# Designing a minibinder against a Telluribacter response regulator

The target is a response regulator from Telluribacter, or possibly one domain of that protein.

Target sequence: MSVTWLLIDDDTDDQYLFSSALHDVNPTLQCVTEISGMSALEKLYKEESFTPEVIFLDLNMRGLDGKQCLSELKKIDRLKEVPIIIYSTSNYPRDISETRELGAAGYIVKPTGFTEIVKTIYSLLEKPIRNTSYFFSDSSSSLCSPTQ

Starting sequence of the 64-residue minibinder: SERFFRIVAIRVRKILRKATDEDRARYEAIAGEDAMAGVAWLAYKHYGPEEAEYYADRYRRIRQ

Folding the sequences together gives this model.
């Protein structure tokens, strides 16, 4: 059984960038993409054998929003040990704190550069995600000398 | 390859969506003479030399 990552994001361009970056880092991992919270939940309820190793969840989606989707995912018993990582353009402190309170395992502010997406995925694969402490990642505050 | 050019197209589109009118005009002027020079300038301006070199390196490999 190959290892599968699930990405829930209604921006198909962001889906392609993430999947392409994952492929660059480890082409043996499968990335399943869903364009909405509802389509992801439908797949998870209909396919009981589908259990991703990690779920990446966008917050700003049309329809069922990301925080609602996070709450619904946490109700699925077979996913209780599956880390759900927020993957969003938002860096608002309220979004970070509220998703942590809802049970997110981590929060990644979407990198704007493709090379930063690759680096982010690479660092995730260097450590077991399941037993990792809560983390926050925002590459825009990195070594690229942010404007004051 | 087709994957590289799609990544390039997506990144250019996302940068330009948030770009100032001045940066957009500068990009169009450069790209009108050399499309990959426009891409490299845009990537350097917004993400720095590492991102710009990524596109330049991948493009050189495709031409081989």
């Amino acid at each position: 059984m190959s290892v599968t990552w699930l990405l829930i994001d209604d921006d198909t361009d962001d889906q392609y960038l993430f999947s392409s970056a994952l492929h660059d880092v480890n082409p043996t991992l499968q990335c399943v993409t869903e364009i909405s919270g509802m389509s992801a939940l439908e797949k998870l309820y209909k396919e009981e054998s589908f259990t991703p190793e990690v779920i990446f969840l966008d917050l700003n989606m049309r329809g069922l929003d990301g925080k609602q989707c996070l709450s619904e995912l946490k109700k699925i018993d077979r996913l209780k040990e599956v880390p759900i990582i927020i993957y969003s353009t938002s860096n608002y402190p309220r979004d970070i704190s509220e998703t942590r309170e809802l049970g997110a395992a981590g929060y990644i502010v979407k990198p704007t550069g493709f090379t930063e997406i690759v680096k982010t995925i690479y660092s995730l694969l260097e450590k077991p995600i399941r037993n990792t402490s809560y983390f926050f990642s925002d590459s825009s505050s990195s070594l690229c000398s942010p404007t004051q | 390859s087709e994957r590289f050019f799609r990544i390039v197209a997506i990144r250019v589109r996302k940068i330009l969506r948030k770009a100032t009118d001045e940066d957009r005009a500068r990009y169009e002027a450069i790209a009108g003479e050399d499309a990959m020079a426009g891409v490299a300038w845009l990537a350097y301006k917004h993400y720095g030399p590492e991102e710009a070199e990524y596109y330049a390196d991948r493009y050189r490999r495709i031409r081989q």

The site combines two stretches of the target. One runs from loop residue D11 along a helix to D24. The other leads from loop residues T112 and G113 into a helix spanning F114 to K119.

All structures and binding effects here are computed, and experiments might show otherwise.

Each mutant is made from, and compared with, the best design so far, called the parent sequence. Mutations always refer to the binder. The starting design has no reliably predicted position on the target.

## Along the binder's helix 1

What happens when I7S puts a small polar residue in helix 1? Predicted affinity is lower. Serine offers less nonpolar surface than isoleucine, but neither version docks reliably, so no particular contact can be blamed.

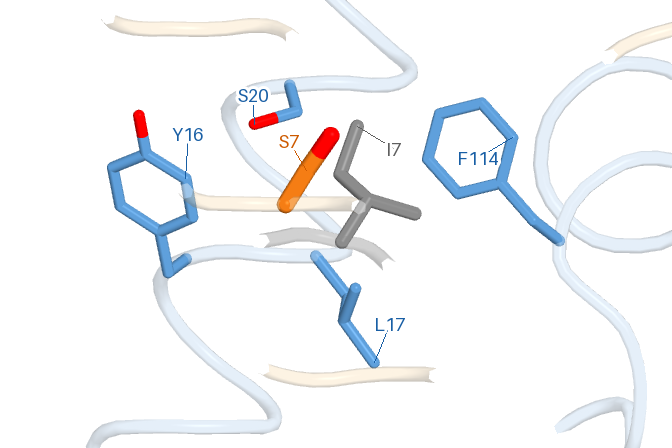
I7S near target Y16, L17, S20 and F114, with the old side chain gray, the new one orange and target residues blue. Here and below, any dashes link polar atoms that lie close in one sampled model; the discussion ignores those that don't recur across predictions.

How do R3E and R6Y fare together? The mutant comes out behind in the prediction. Helix 1 trades its first two arginines for an acid and an aromatic ring. The pose stays uncertain, and the two effects cannot be separated.

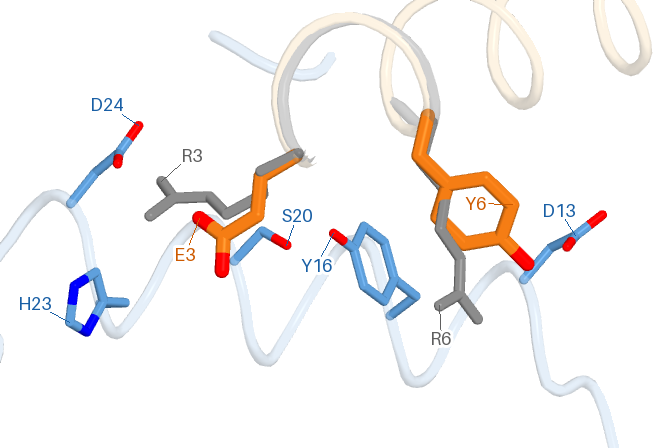
R3E and R6Y with target D13, Y16, S20, H23 and D24.

What does a positive charge do at position 7, as in I7K? Predicted binding is reduced, again without a dependable pose. Since serine and lysine both trail isoleucine, this position may prefer a nonpolar side chain.

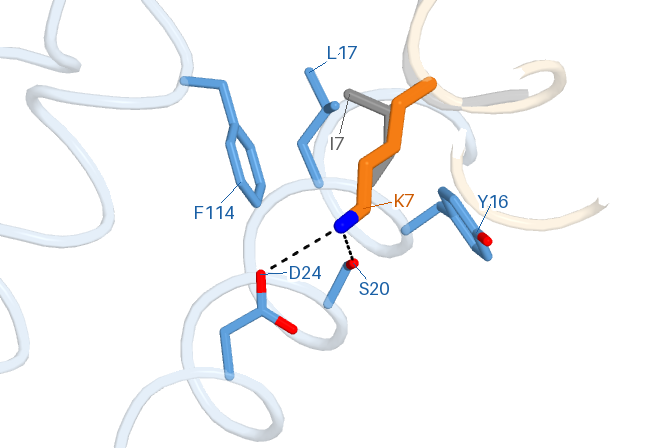
I7K with target Y16, L17, S20, D24 and F114.

Does K14H, further along helix 1, make a difference? Predicted binding is essentially unchanged. Histidine is shorter than lysine and mostly neutral, but neither gives a settled interface in which to judge that difference.

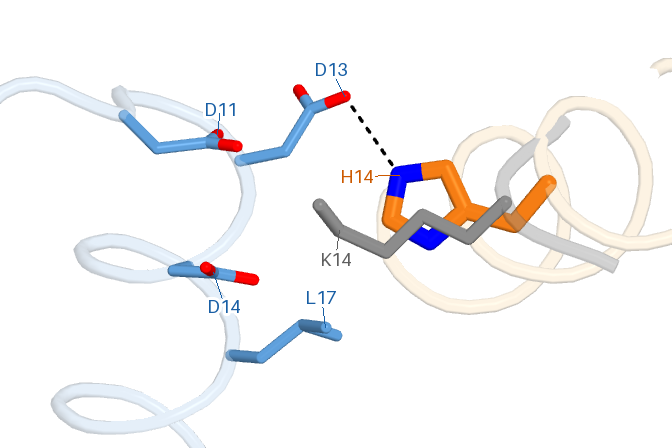
K14H with target D11, D13, D14 and L17.

What about R6L in helix 1 combined with E51K in helix 4? The pair is expected to reduce affinity. One mutation removes a charge and the other reverses one. With the docking still unresolved, either could be responsible.

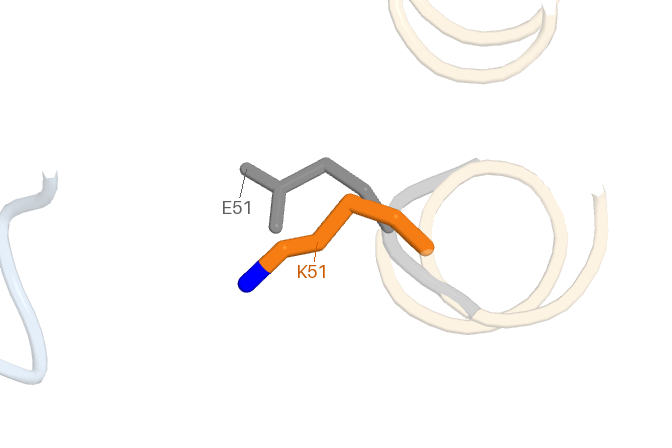
E51K, with the old binder laid onto the new pose and no target residue close enough to draw.

How does helix 1 respond to R6H and I10L? Predicted affinity is lower. Histidine shortens position 6, while leucine moves the branch point at position 10. There are no trustworthy contacts to explain the decline.

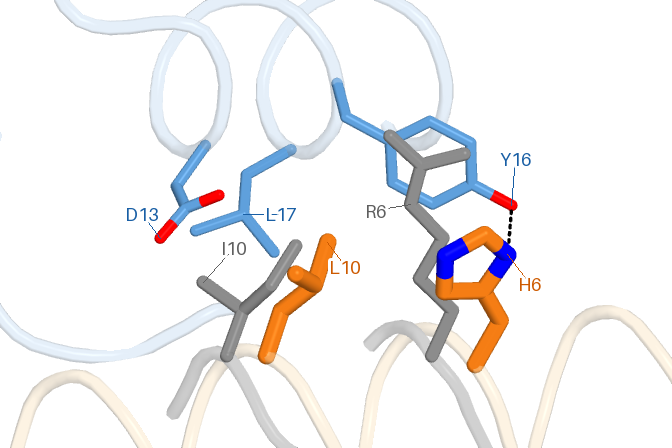
R6H and I10L with target D13, Y16 and L17.

What comes of K14R, which keeps the positive charge? The prediction puts it about level with the parent sequence. As with histidine, the binder finds no definite pose, and the starting design remains the parent sequence.

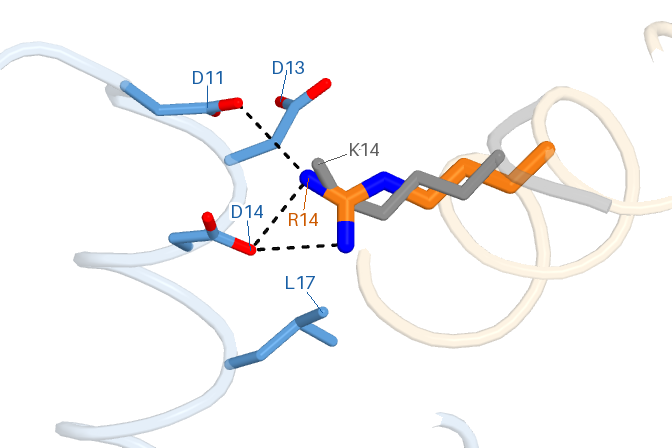
K14R with target D11, D13, D14 and L17.

What if R11I places a branched hydrocarbon in helix 1? Predicted affinity is much higher. A well-defined pose now emerges, with binder I11 resting against target L17. Isoleucine probably suits this nonpolar surface better than arginine, whose charge is costly to bury. R11I is carried forward into the parent sequence.

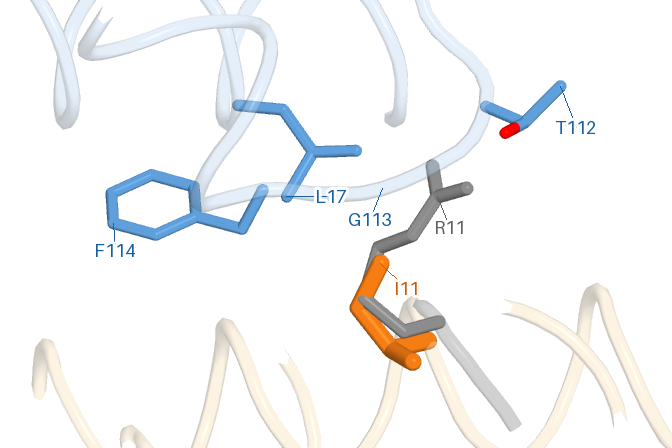
R11I with target L17, T112, G113 and F114.

## Around the target's T112 to T115 segment and the neighboring helix

What follows when Y47A removes a ring from helix 3? Predicted binding hardly changes. Binder Y47 lies against target T112 and G113 and hydrogen-bonds to the T112 backbone, whereas alanine only grazes them. Elsewhere, binder I11 gains contact with target G113 and binder K14 pairs with target D11, while binder R3 leaves target S20 and H23. These gains and losses may cancel. The parent sequence keeps Y47.

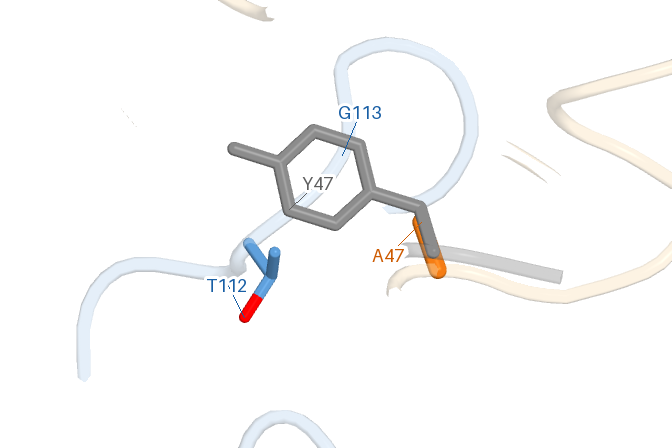
Y47A with target T112 and G113.

How do K14M in helix 1 and Y55F in helix 4 perform together? They come out behind in the prediction. Methionine keeps the lysine's contact with target L17 but cannot form its salt bridge to target D14. Position 55 loses its faint touch on target F114. The missing charge pair is a plausible cause, though this mutant does not isolate it.

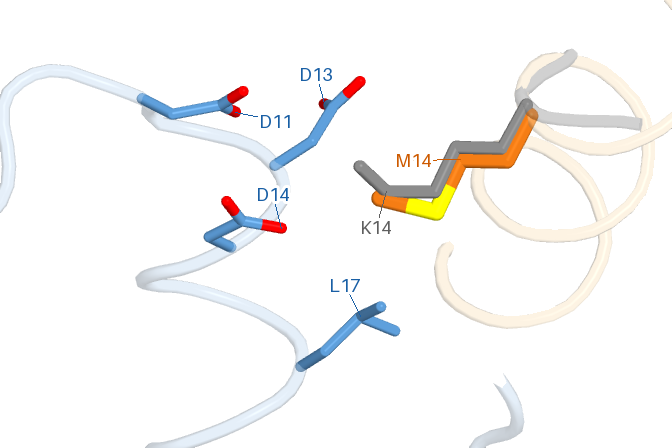
K14M with target D11, D13, D14 and L17.

What does E51Q, an acid-to-amide swap in helix 4, do? Predicted affinity is much lower. Binder E51 nestles against target G113, F114 and T115, hydrogen-bonding to the backbone of F114 and T115 and to the T115 side chain. Glutamine keeps the side-chain bond but loses the backbone bonds and the F114 contact. A new salt bridge from binder K14 to target D11 does not compensate. Backbone NH groups are exposed where a helix begins, so a carboxylate probably caps this target helix better than a neutral amide.

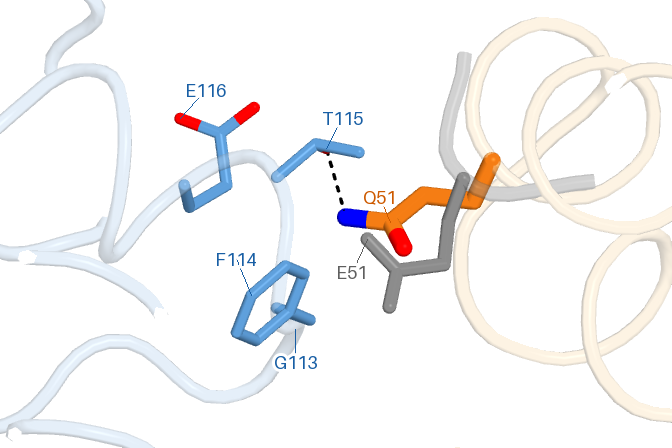
E51Q with target G113, F114, T115 and E116.

## Facing the target's Y16 and E116

What is the effect of I10W in helix 1? Predicted binding is sharply reduced. Binder I10 fits against target D13, Y16 and L17, but with tryptophan the binder no longer docks reliably. The large ring may be too bulky for this spot.

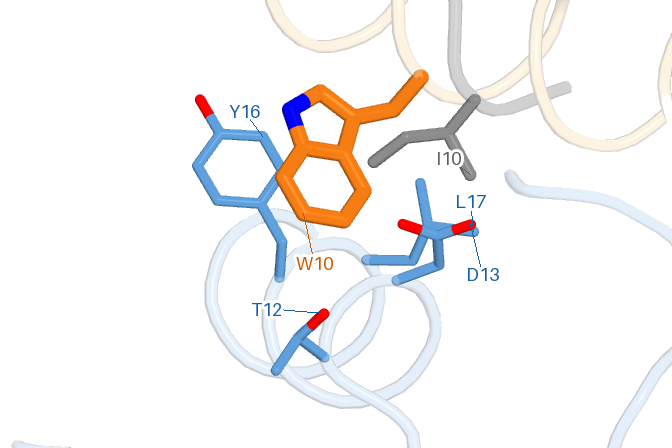
I10W with target T12, D13, Y16 and L17.

Where do R3N in helix 1 and E50W in helix 4 leave the design? It falls far behind in the prediction. Binder R3 stretches across target Y16, S20 and H23, while the shorter asparagine only brushes Y16 and S20. Tryptophan removes the binder's like-charge approach to target E116, but also gives up E50's salt bridge to target K119, which it scarcely reaches. Binder Y54 gains a hydrogen bond to target D24. The losses seem to dominate, though each mutation's share is unknown.

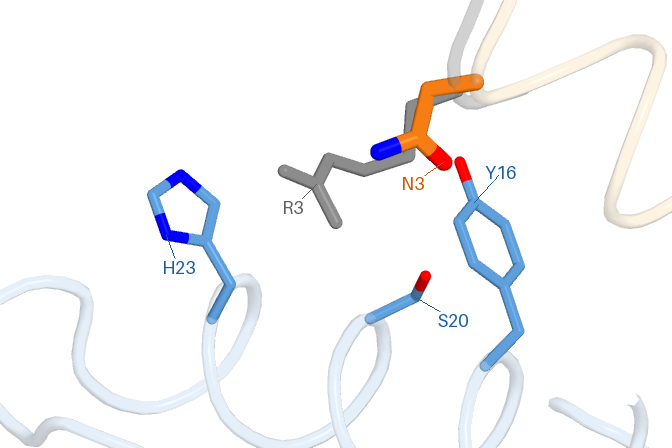
R3N with target Y16, S20 and H23.

How does an aromatic side chain fare at position 51, in E51Y? It is expected to reduce affinity greatly. Tyrosine touches target T115 and hydrogen-bonds to target E116, but loses glutamate's hold on the backbone. Binder R3 also leaves target Y16 and H23, and binder E50 no longer sits near target E116. As with glutamine, losing the helix cap is a likely cause.

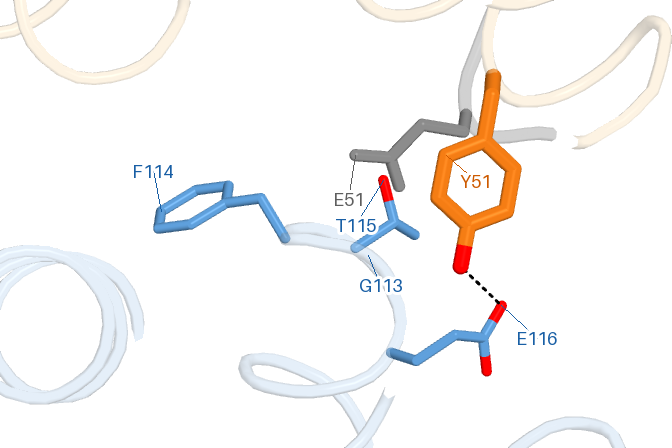
E51Y with target G113, F114, T115 and E116.

What does R6Y do on its own? Predicted affinity is lower. Both arginine and tyrosine lie against target Y16, so the contacts do not explain the difference.

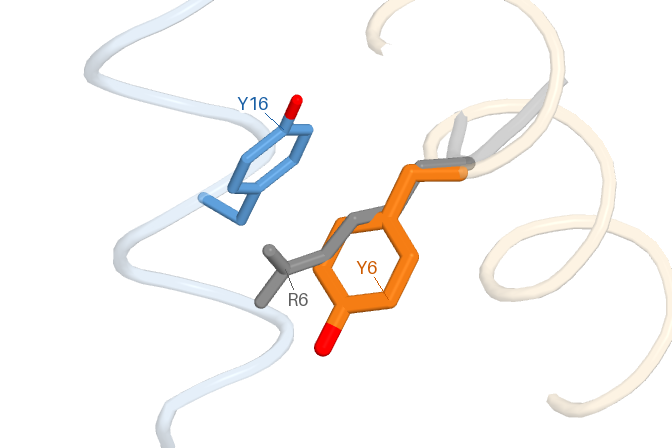
R6Y with target Y16.

What about the smaller ring of E51H? Predicted binding drops steeply. Histidine touches and hydrogen-bonds to target T115 and E116, yet loses G113, F114 and the backbone bonds. Glutamine, tyrosine and histidine all make polar contacts here, which suggests that glutamate's charge and geometry matter more than hydrogen bonding in general.

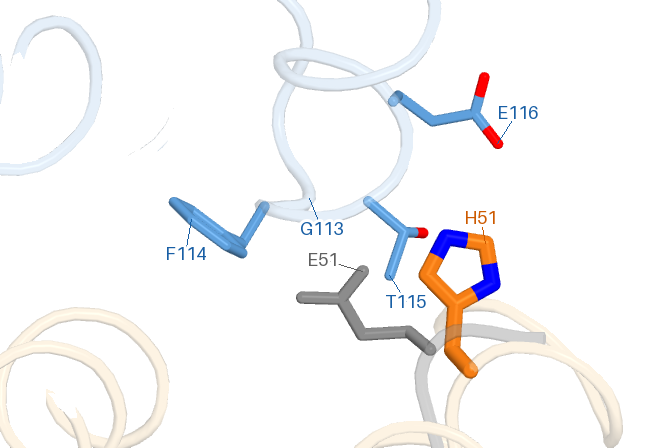
E51H with target G113, F114, T115 and E116.

## The binder's helices 1 and 3

What results from R13K in helix 1 together with H46Y in helix 3? The mutant comes out ahead in the prediction. Lysine preserves arginine's salt bridge to target D13, and neither residue at position 46 makes a lasting target contact. Binder I11 now also reaches target F114. A subtle shift may improve the nonpolar fit, but neither mutation can be credited alone. Both join R11I in the parent sequence.

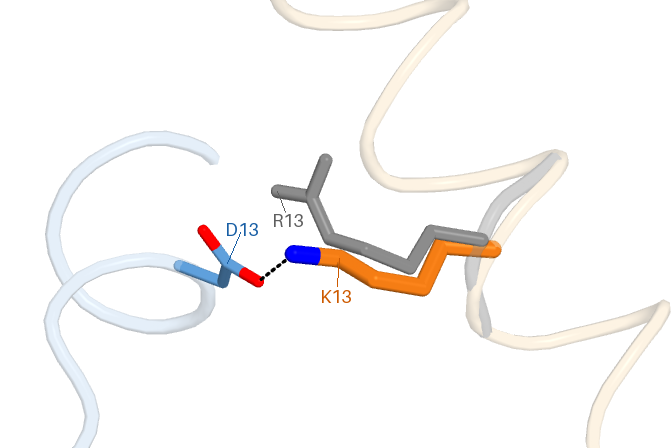
R13K with target D13.

How does I10L combine with Y47Q? Predicted binding is reduced. Leucine touches target D13, Y16 and L17, as isoleucine does. Glutamine keeps the hydrogen bond to the target's T112 backbone but loses the ring's packing on T112 and G113. Binder R3 and I7 part from target Y16. Binder E51 loses its packing on target F114 and bonds to the backbone of target E116, close to that residue's negative charge. The interface appears to shift, and either mutation could be the cause.

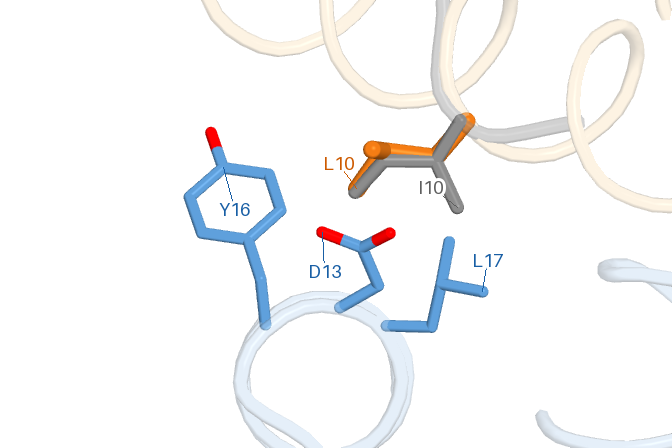
I10L with target D13, Y16 and L17.

Does Y44N in helix 3 matter? Predicted affinity stays about the same. Neither side chain makes a steady contact with the target, which probably explains the tolerance. The parent sequence retains Y44.

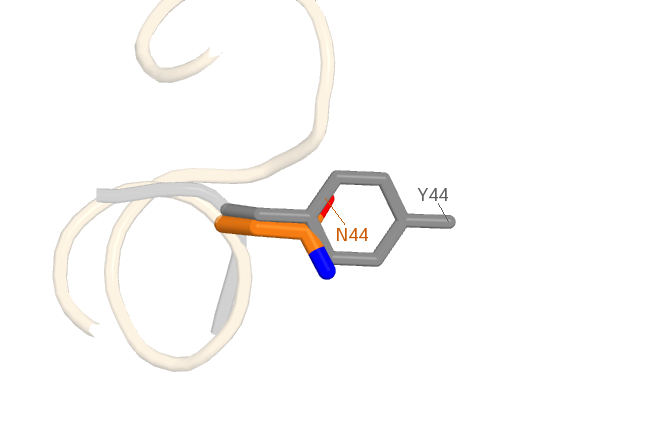
Y44N, with no target residue close enough to draw.

## What this target wants from a binder

The best design carries R11I, R13K and H46Y. It has a confidently modelled interface and far higher predicted affinity than the start.

Final sequence: SERFFRIVAIIVKKILRKATDEDRARYEAIAGEDAMAGVAWLAYKYYGPEEAEYYADRYRRIRQ

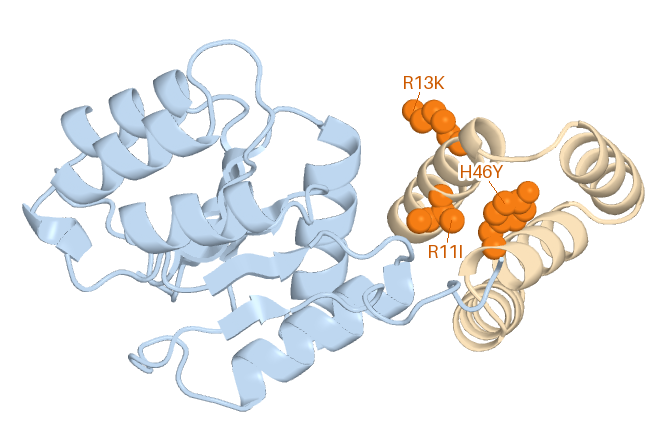
The final complex, with the target pale blue, the binder pale orange and side chains that differ from the start as orange spheres.

The predictions favor a compact nonpolar core on the binder's helix 1, where I7, I10 and I11 together cover target Y16, L17 and F114. Isoleucine in place of arginine at 11 brings the largest gain. Binder R3 extends the contact to target S20 and H23, and binder R6 rests on target Y16.

They also strongly favor glutamate at binder position 51, bonded to the backbone of target F114 and T115, with binder Y54 packed against the same residues.

Complementary charges border this core: binder K13 with target D13, binder K14 with target D14, binder R58 with target D24, and binder E50 with target K119. Their individual contributions are not isolated. Binder positions 44 and 47 appear more tolerant, accepting asparagine and alanine respectively.

On these predictions, a binder should avoid serine or lysine at 7, tyrosine at 6, a bulky ring at 10, arginine at 11, and an amide or aromatic side chain in place of the acid at 51.